Antibody recognition of a DUF7693 domain-containing protein from Pseudomonas

A surface that mixes charged and nonpolar groups poses two problems at once: a binder must cover the greasy side chains while finding partners for the polar ones it takes out of water. The largely helical site on this DUF7693 domain-containing protein from Pseudomonas was such a surface, with arginines and acids lying among leucines and a tryptophan. The binder was an antibody Fv. All structures and binding outcomes here were computational estimates, and none was measured.

Target sequence: MSQPLTAREVCQRLRDAALGVVTLRRIGEPTETGHVSVEIGGWRLVLDFEDQRLHQCEHCQCQTGREGSLADWQNYGTDPVSLLSTWELAQIERLLIES

Starting Fv: VH: EVQLLESGGGLVQPGGSLRLSCAASGFTFSSNFMSWVRQAPGKGLEWVSAIAHDGSFTYYADSVKGRFTISRDNSKNTLYLQMNSLRDEDTAVYYCAKDLGERYAYALADWGQGTLVTVSS VL: DIQMTQSPSSLSASVGDRVTITCQASQDVAFSLNWYQQRPGKAPKLLIFEADELATGVPSRFSGSGSGTDFTFTISSLQPEDIATYYCQQHKGDSWTFGQGTKLEIK

Computed backbone of the complex, before any changes:
């Protein structure tokens, strides 16, 4: 049985993108609600990116199939985006605009 | 082994300028965030500035913003701090510090021995 | 800037004692908190990063815990070489502020 991805693990993957350790790449077209799918170093994330601001990570799946969702993280009083520093958030927003 | 050697400290009058250097060896300099941290005599640590591995982002404490400029030359494995409009409160030992590397840019893993800057009229 | 307040400012303890130092942030800093040791006359040394991760080569008697605004640093059994000033540091905001330090002495 695989453990669900924690908010802290997903935050670290977002941080890896902000630091340039791994590449962030958009996958497909954004939805009408502003959700954007990305790949970060083999991880797949669904991001709530609207009006050039990153609001939340809705879902994440790592390369081995472990998953996490916003609903589950919020049951523990947290979420991956809230754990980012202000400059990490700004860097990821820049990467999303440029991708 | 990681080695960081600060230089360029000295005595300077208020309003003057000084440039600090930090020579780095024993690691891949271009892969690390670098920071300057200072410590006034008998006082605690104060983070001053940081620079991304490729120089694309720089960060400053409010106390030095607009007066200090951090830079790096990755071809020479050297970190710099240009200090302008110096004030009495800038008197401190200035440390060069490198991050853990890779994924932990904010944890200052290795520190130099420091260089003393004294701002006095 | 996010203010970091350490408690106590100084303490004395005996060899073998459990020592606890706390750090309180003025705003939520999540897990973005490090602990450093500075022995007299020496440059600082990283002990703990990301609130609770032990740095390489640091003895296991050192530990950290907490998240958000309240953090604890513990030495499980104080040794003579642990005489130092200890600092917390946050890196959540646009600046990376340190606590004011906690000076630890041996009785």
């Amino acid at each position: 049985m695989s453990q669900p991805l924690t908010a802290r693990e997903v935050c670290q993957r977002l941080r890896d993108a902000a630091l340039g350790v791994v590449t962030l790449r958009r996958i497909g077209e954004p939805t009408e609600t502003g959700h954007v799918s990305v790949e970060i170093g083999g991880w797949r994330l669904v991001l709530d990116f609207e009006d050039q601001r990153l609001h939340q990570c809705e879902h994440c799946q790592c390369q081995t199939g472990r998953e996490g969702s916003l609903a589950d993280w919020q049951n523990y009083g947290t979420d991956p985006v809230s754990l980012l520093s202000t400059w990490e958030l700004a860097q990821i927003e820049r990467l999303l605009i440029e991708s | 082994e990681v080695q960081l050697l600060e230089s360029g400290g000295g005595l300077v009058q208020p309003g003057g300028s000084l440039r600090l250097s930090c020579a780095a060896s024993g690691f891949t300099f271009s892969s690390n965030f670098m920071s300057w941290v200072r410590q006034a005599p008998g006082k605690g640590l104060e983070w001053v500035s940081a620079i991304a591995h490729d120089g694309s982002f720089t960060y400053y404490a409010d106390s030095v913003k607009g007066r200090f400029t951090i830079s790096r030359d990755n071809s020479k494995n050297t970190l710099y701090l240009q200090m302008n409009s110096l004030r009495d409160e800038d008197t401190a030992v200035y440390y060069c510090a490198k991050d853990l590397g890779e994924r932990y840019a904010y944890a200052l893993a290795d520190w130099g021995q420091g260089t003393l800057v004294t701002v006095s009229s | 800037d996010i203010q970091m307040t350490q408690s106590p400012s100084s303490l004395s303890a005996s060899v073998g004692d459990r020592v606890t130092i706390t750090c309180q942030a003025s705003q939520d800093v999540a897990f973005s908190l490090n602990w450093y040791q500075q022995r007299p006359g020496k440059a600082p040394k990283l002990l703990i990063f990301e609130a609770d991760e032990l740095a390489t080569g640091v003895p296991s008697r050192f530990s950290g815990s907490g998240s958000g605004t309240d953090f604890t640093f513990t030495i499980s059994s104080l040794q003579p070489e642990d005489i130092a000033t200890y600092y917390c540091q946050q890196h959540k905001g646009d600046s990376w502020t340190f606590g004011q330090g906690t000076k630890l002495e041996i009785k």

Numbering runs sequentially along each chain, following no antibody scheme. Residues marked VH or VL belong to the binder, and unmarked ones to the target. Each design was made from, and compared with, the best one so far, called the parent.

The first mutation was VL K92→D, in CDR-L3. The lysine had packed against L83 and L84 and hydrogen-bonded to the backbones of S82 and T86. The prediction was that binding fell sharply. No reliable pose emerged, so any explanation is tentative, but a short acid can supply neither the long aliphatic stem of lysine nor its donor for a backbone carbonyl.

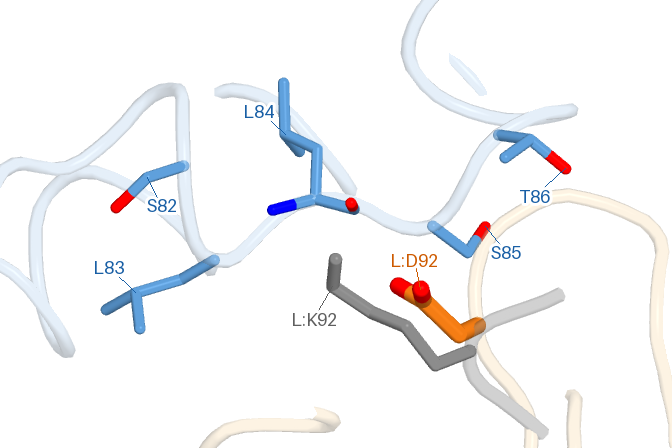
VL K92→D, laid onto the parent's pose beside target S82 to T86, with the old side chain gray, the new one orange and target residues blue. Each close-up shows one of several predicted models, with close polar atoms joined by dashes; the text goes by what most predictions agree on, which may be fewer bonds.

The next design was VH Y106→W + VL E50→D + VL D52→W. The tyrosine had touched W87 and hydrogen-bonded to E88, while VL E50 and VL D52 had formed salt bridges with R15 and R8, respectively. With these introduced, the model showed looser binding. VL D50 kept its bridge, but the two tryptophans only packed, VH W106 against L19, W87 and E88, and VL W52 against R8. Added bulk apparently did not repay two lost polar bonds.

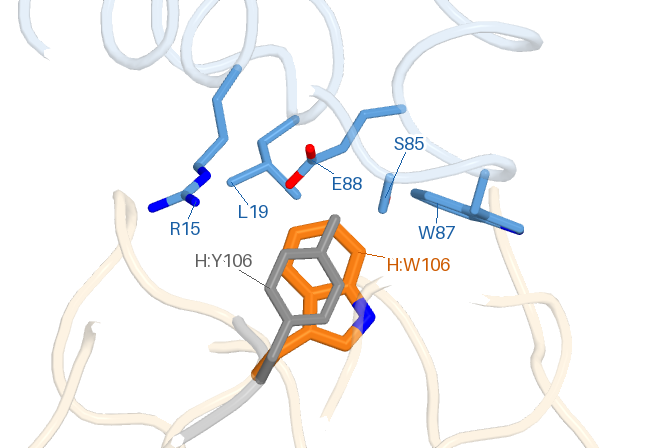
VH Y106→W with target R15, L19, S85, W87 and E88.

VL D94→S altered a residue that only grazed T86. With this change, the Fv was expected to bind about equally well, and the parent was kept. The serine brushed T86 and W87, suggesting a peripheral position where the charge contributed little.

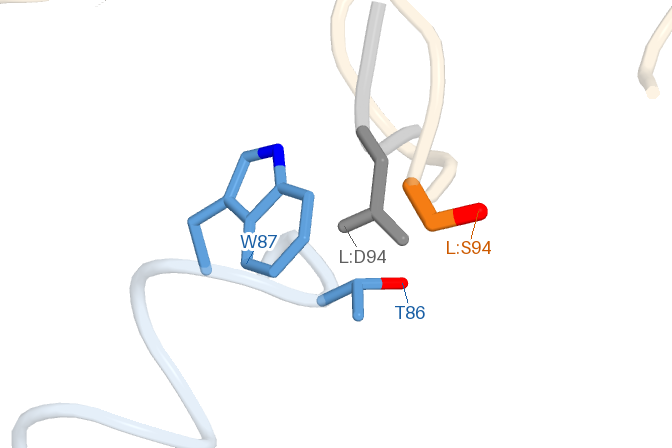
VL D94→S with target T86 and W87.

VH Y59→F removed the hydroxyl from a CDR-H2 ring that rested on W87. Carrying it, the Fv was predicted to bind better than the parent, and took its place. The phenylalanine still lay against W87, and VL K92 gained contact with S85. The hydroxyl had shown no bond to the target, so removing it may have spared the cost of stripping water from an unpartnered polar group.

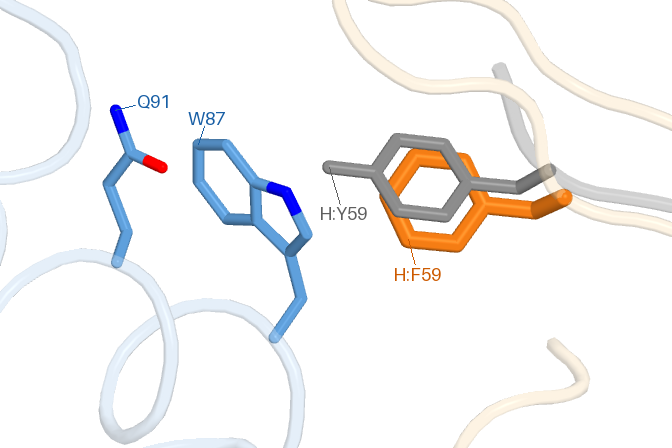
VH Y59→F with target W87 and Q91.

VH F59→Y + VH R103→N + VL D94→E changed residues that lay against W87, against Q12 and V21, and against T86, respectively. The arginine also formed a salt bridge with D16, despite the like charge of R13 nearby. The model rated this a far poorer binder. VH N103 made only a backbone hydrogen bond to Q12, and VH Y106 lost W87 and its bond to E88. New contacts between VL E94 and W87 evidently did not compensate, though the blame could not be divided.

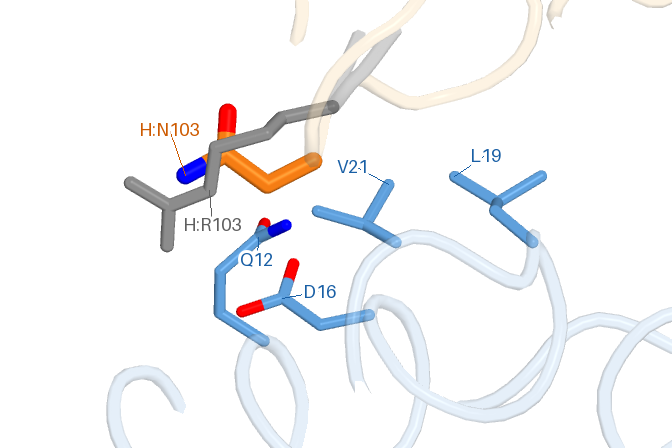
VH R103→N with target Q12, D16, L19 and V21.

In VH F33→L + VH R103→F + VL D94→R, the original residues had covered L19 and W87, paired with D16, and touched T86, respectively. Against the parent, predicted binding was much worse. The complex could not be placed with confidence. Losing an aromatic contact and an ion pair together was a plausible cause, but no new contacts were available to check it.

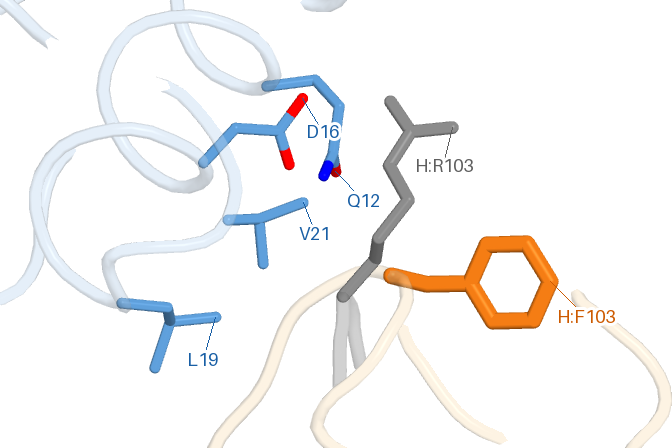
VH R103→F with target Q12, D16, L19 and V21.

VH D54→N + VH F59→Y + VL V29→I combined two positions lacking steady target contact with the ring on W87. Here the computed call was a large drop in binding. VH N54 and VL I29 remained out of contact, VH W47 and VH A50 now met W87, and VH Y106 lost its hydrogen bond to E88. That loss and the restored hydroxyl may have contributed, but the contacts hardly explained so large an effect.

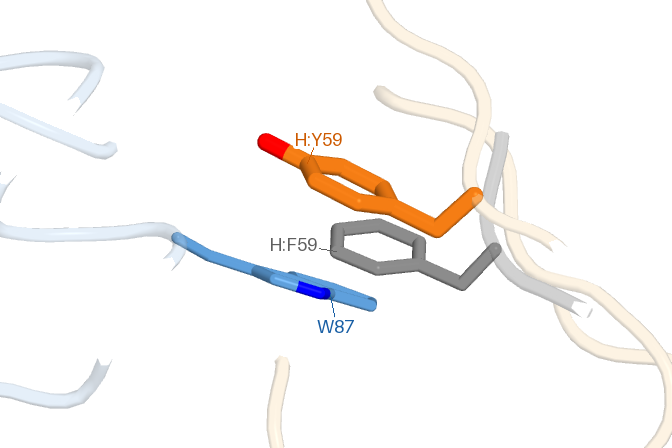
VH F59→Y with target W87.

VH R103→Y + VL A30→H + VL D94→N replaced the partner of D16, a small contact with L83 and a contact with T86. Once these were introduced, modelled binding was far looser. VL H30 added a hydrogen bond to the S82 backbone and VL N94 still touched T86, but VH Y103 made only a backbone bond to Q12. Three different replacements of the arginine had now accompanied steep declines, which pointed to its charge, although none was tested alone.

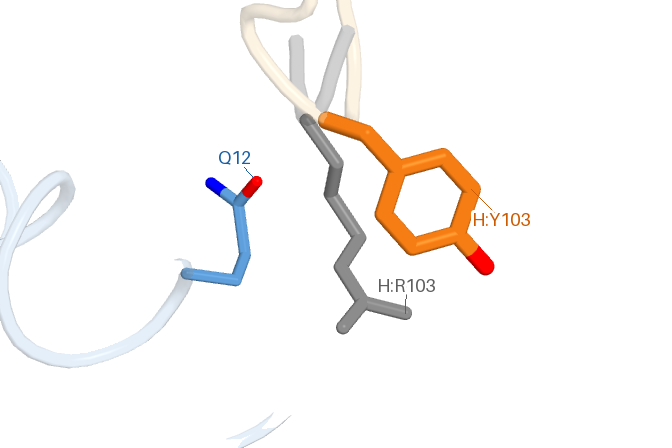
VH R103→Y near target Q12, with the parent laid onto the new pose.

VH Y106→W + VL F31→L + VL D94→R altered the ring on W87 and E88, the ring on R8 and L83, and the neighbour of T86. With these made, the Fv was expected to bind much worse. VH W106 kept only W87, VL L31 still reached R8 and L83, and VL R94 had no steady partner. VL E53 gained a bridge to R8, but VL E50 lost its backbone bond there and VL K92 lost packing on L84 and S85. The damage appeared to be spread across the interface.

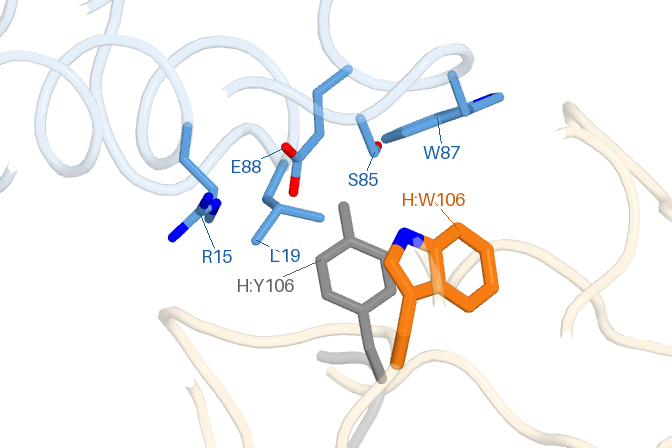
VH Y106→W with target R15, L19, S85, W87 and E88.

VL F31→A removed only that CDR-L1 ring between R8 and L83. Carrying it, the Fv bound far worse than the parent in the prediction. The alanine scarcely reached R8 and lost L83. A broad, flat side chain probably suited this spot because it could cover both an arginine and a leucine.

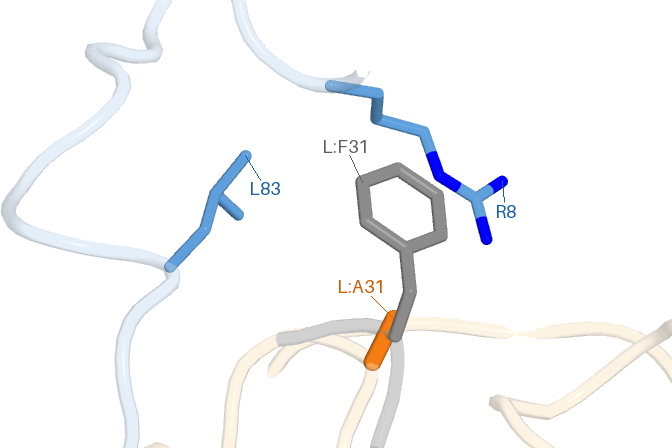
VL F31→A with target R8 and L83.

VH F57→L exchanged another ring lying on W87 for a branched chain. The result was likely a poorer binder than the parent. Leucine still touched W87, so the difference may have lain in the quality of packing, since an aromatic ring offers an indole more flat surface.

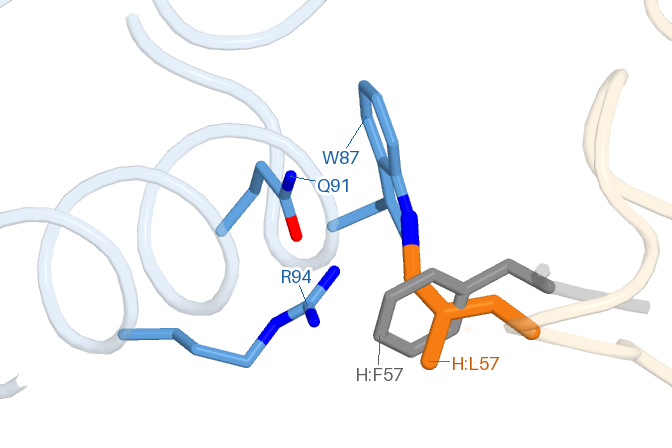
VH F57→L with target W87, Q91 and R94.

In VH A52→S + VL F31→Y + VL S32→N, the alanine had no steady contact, the phenylalanine covered R8 and L83, and the serine lay at the fringe of R15 and L83. Compared with the parent, this design was predicted to bind better, and it was carried forward. VH S52 stayed out of contact and VL Y31 preserved the ring's packing. VL N32 hydrogen-bonded to both R15 and the L83 backbone, while VL K92 traded packing on S85 for a bond to the L84 backbone. The longer amide, linking two parts of the site, offered the most visible explanation, but its contribution was not isolated.

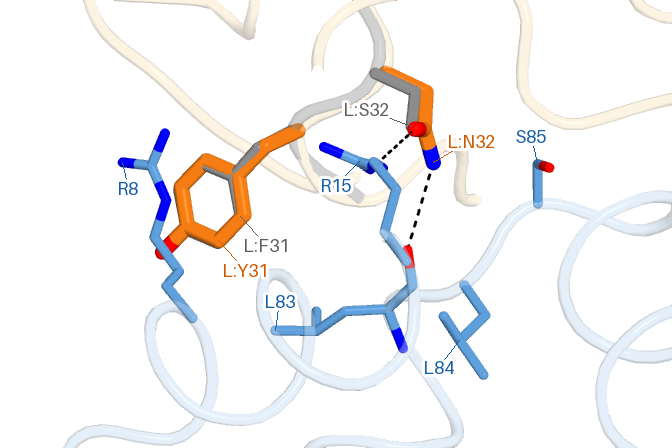
VL F31→Y + VL S32→N with target R8, R15, L83, L84 and S85.

VH F57→L + VH Y104→G + VL H91→V changed a ring now lying on W87 and R94, and two residues that skimmed Q12 and S85, respectively. The forecast was that binding dropped steeply. VH L57 touched Q91 instead, while VH G104 and VL V91 made only marginal contacts. The unmutated VH R103 lost its bonds to D16 and Q12, perhaps because an adjacent glycine loosened CDR-H3.

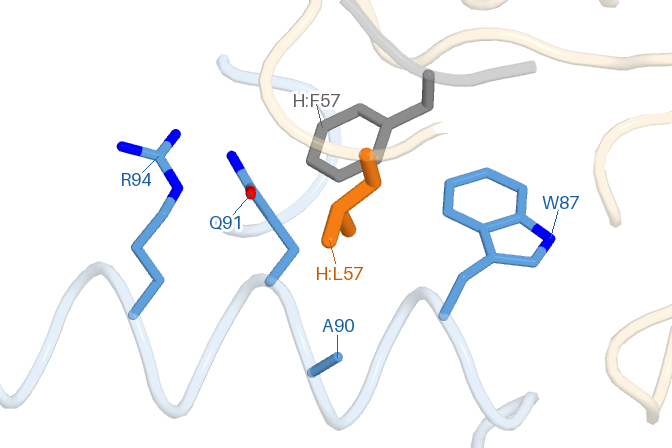
VH F57→L with target W87, A90, Q91 and R94.

VL E50→D shortened the CDR-L2 acid that paired with R15 and made a backbone hydrogen bond with R8. On its introduction, computed binding held steady, and the parent was retained. Aspartate kept both interactions, so either length seemed to serve. This also suggested that the tryptophans had caused the decline in the earlier design containing this mutation.

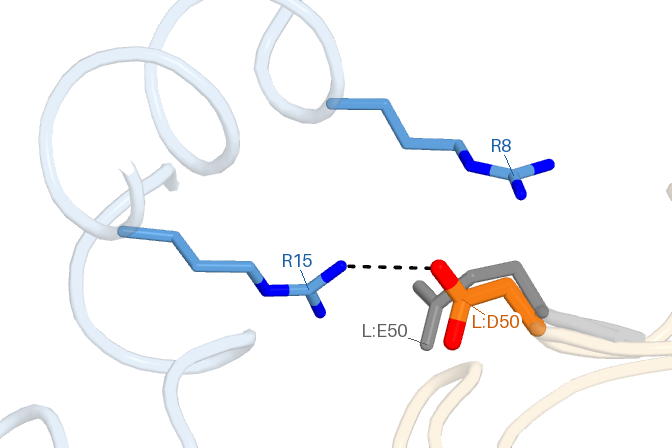
VL E50→D with target R8 and R15.

VH H53→Q + VH F59→Y + VH Y104→G involved a residue without steady contact, a ring on W87 and the tyrosine skimming Q12. With these in place, the Fv was expected to bind worse. VH Q53 gained a hydrogen bond to Q91, but VH F57 left W87 and VH R103 again lost D16. Both glycine designs had broken that bridge, hinting that VH Y104 helped position its neighbour.

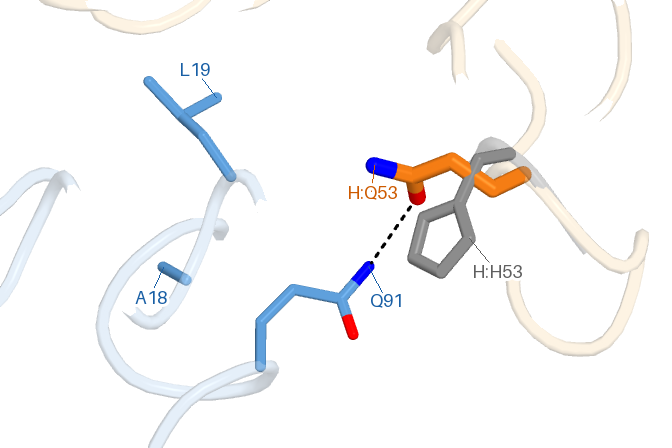
VH H53→Q with target A18, L19 and Q91, with the parent laid onto the new pose.

VL E50→T put a neutral side chain in place of the acid paired with R15. Versus the parent, modelled binding was much weaker. Threonine hydrogen-bonded to R8, and VL E53 formed a bridge with that arginine, but the bridge to R15 was gone. Since aspartate had been tolerated, the position seemed to require negative charge more than a particular length.

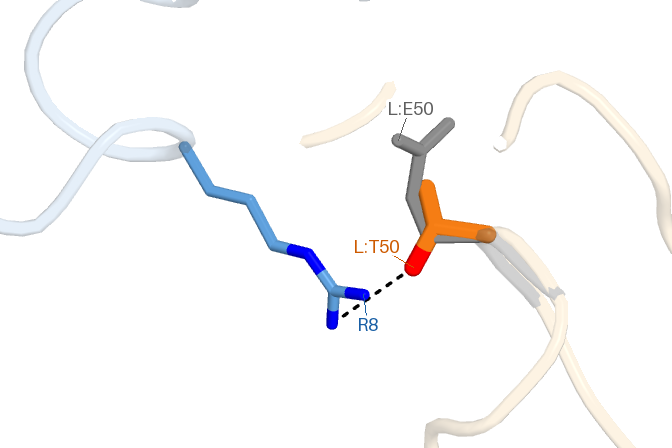
VL E50→T near target R8, with the parent laid onto the new pose.

The best design overall carried VH A52→S + VH Y59→F + VL F31→Y + VL S32→N. It was predicted to bind far better than the starting Fv, with a confidently modelled interface.

Its sequence: VH: EVQLLESGGGLVQPGGSLRLSCAASGFTFSSNFMSWVRQAPGKGLEWVSAISHDGSFTFYADSVKGRFTISRDNSKNTLYLQMNSLRDEDTAVYYCAKDLGERYAYALADWGQGTLVTVSS VL: DIQMTQSPSSLSASVGDRVTITCQASQDVAYNLNWYQQRPGKAPKLLIFEADELATGVPSRFSGSGSGTDFTFTISSLQPEDIATYYCQQHKGDSWTFGQGTKLEIK

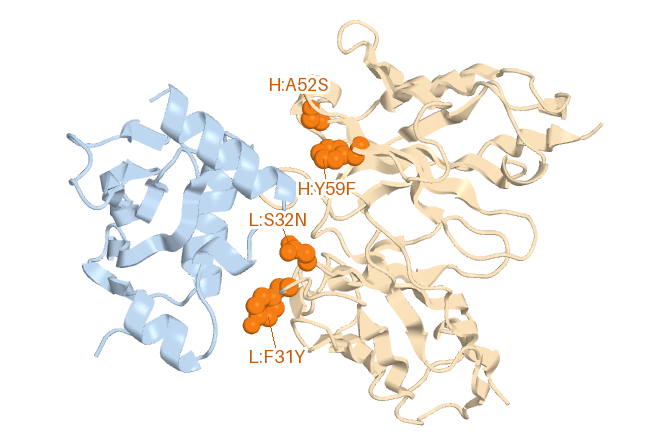
The whole final complex, with the target pale blue, the binder pale orange and side chains that differ from the start as orange spheres.

The predictions favored aromatic cover for W87, with phenylalanine at VH 57 and VH 59, and a ring at VL 31 across R8 and L83. They favored an acid of either length at VL 50 facing R15, and lysine at VL 92 along the stretch from S82 to T86. Evidence from combined mutations also supported VH R103 against D16, VH Y106 bonded to E88, VH F33 over L19 and W87, VL D52 against R8, and VL N32 linking R15 to the L83 backbone. The changes to avoid were shrinking the contact rings, removing or reversing the paired charges, and probably placing glycine beside VH R103. New contacts elsewhere did not make up for such losses in the predictions.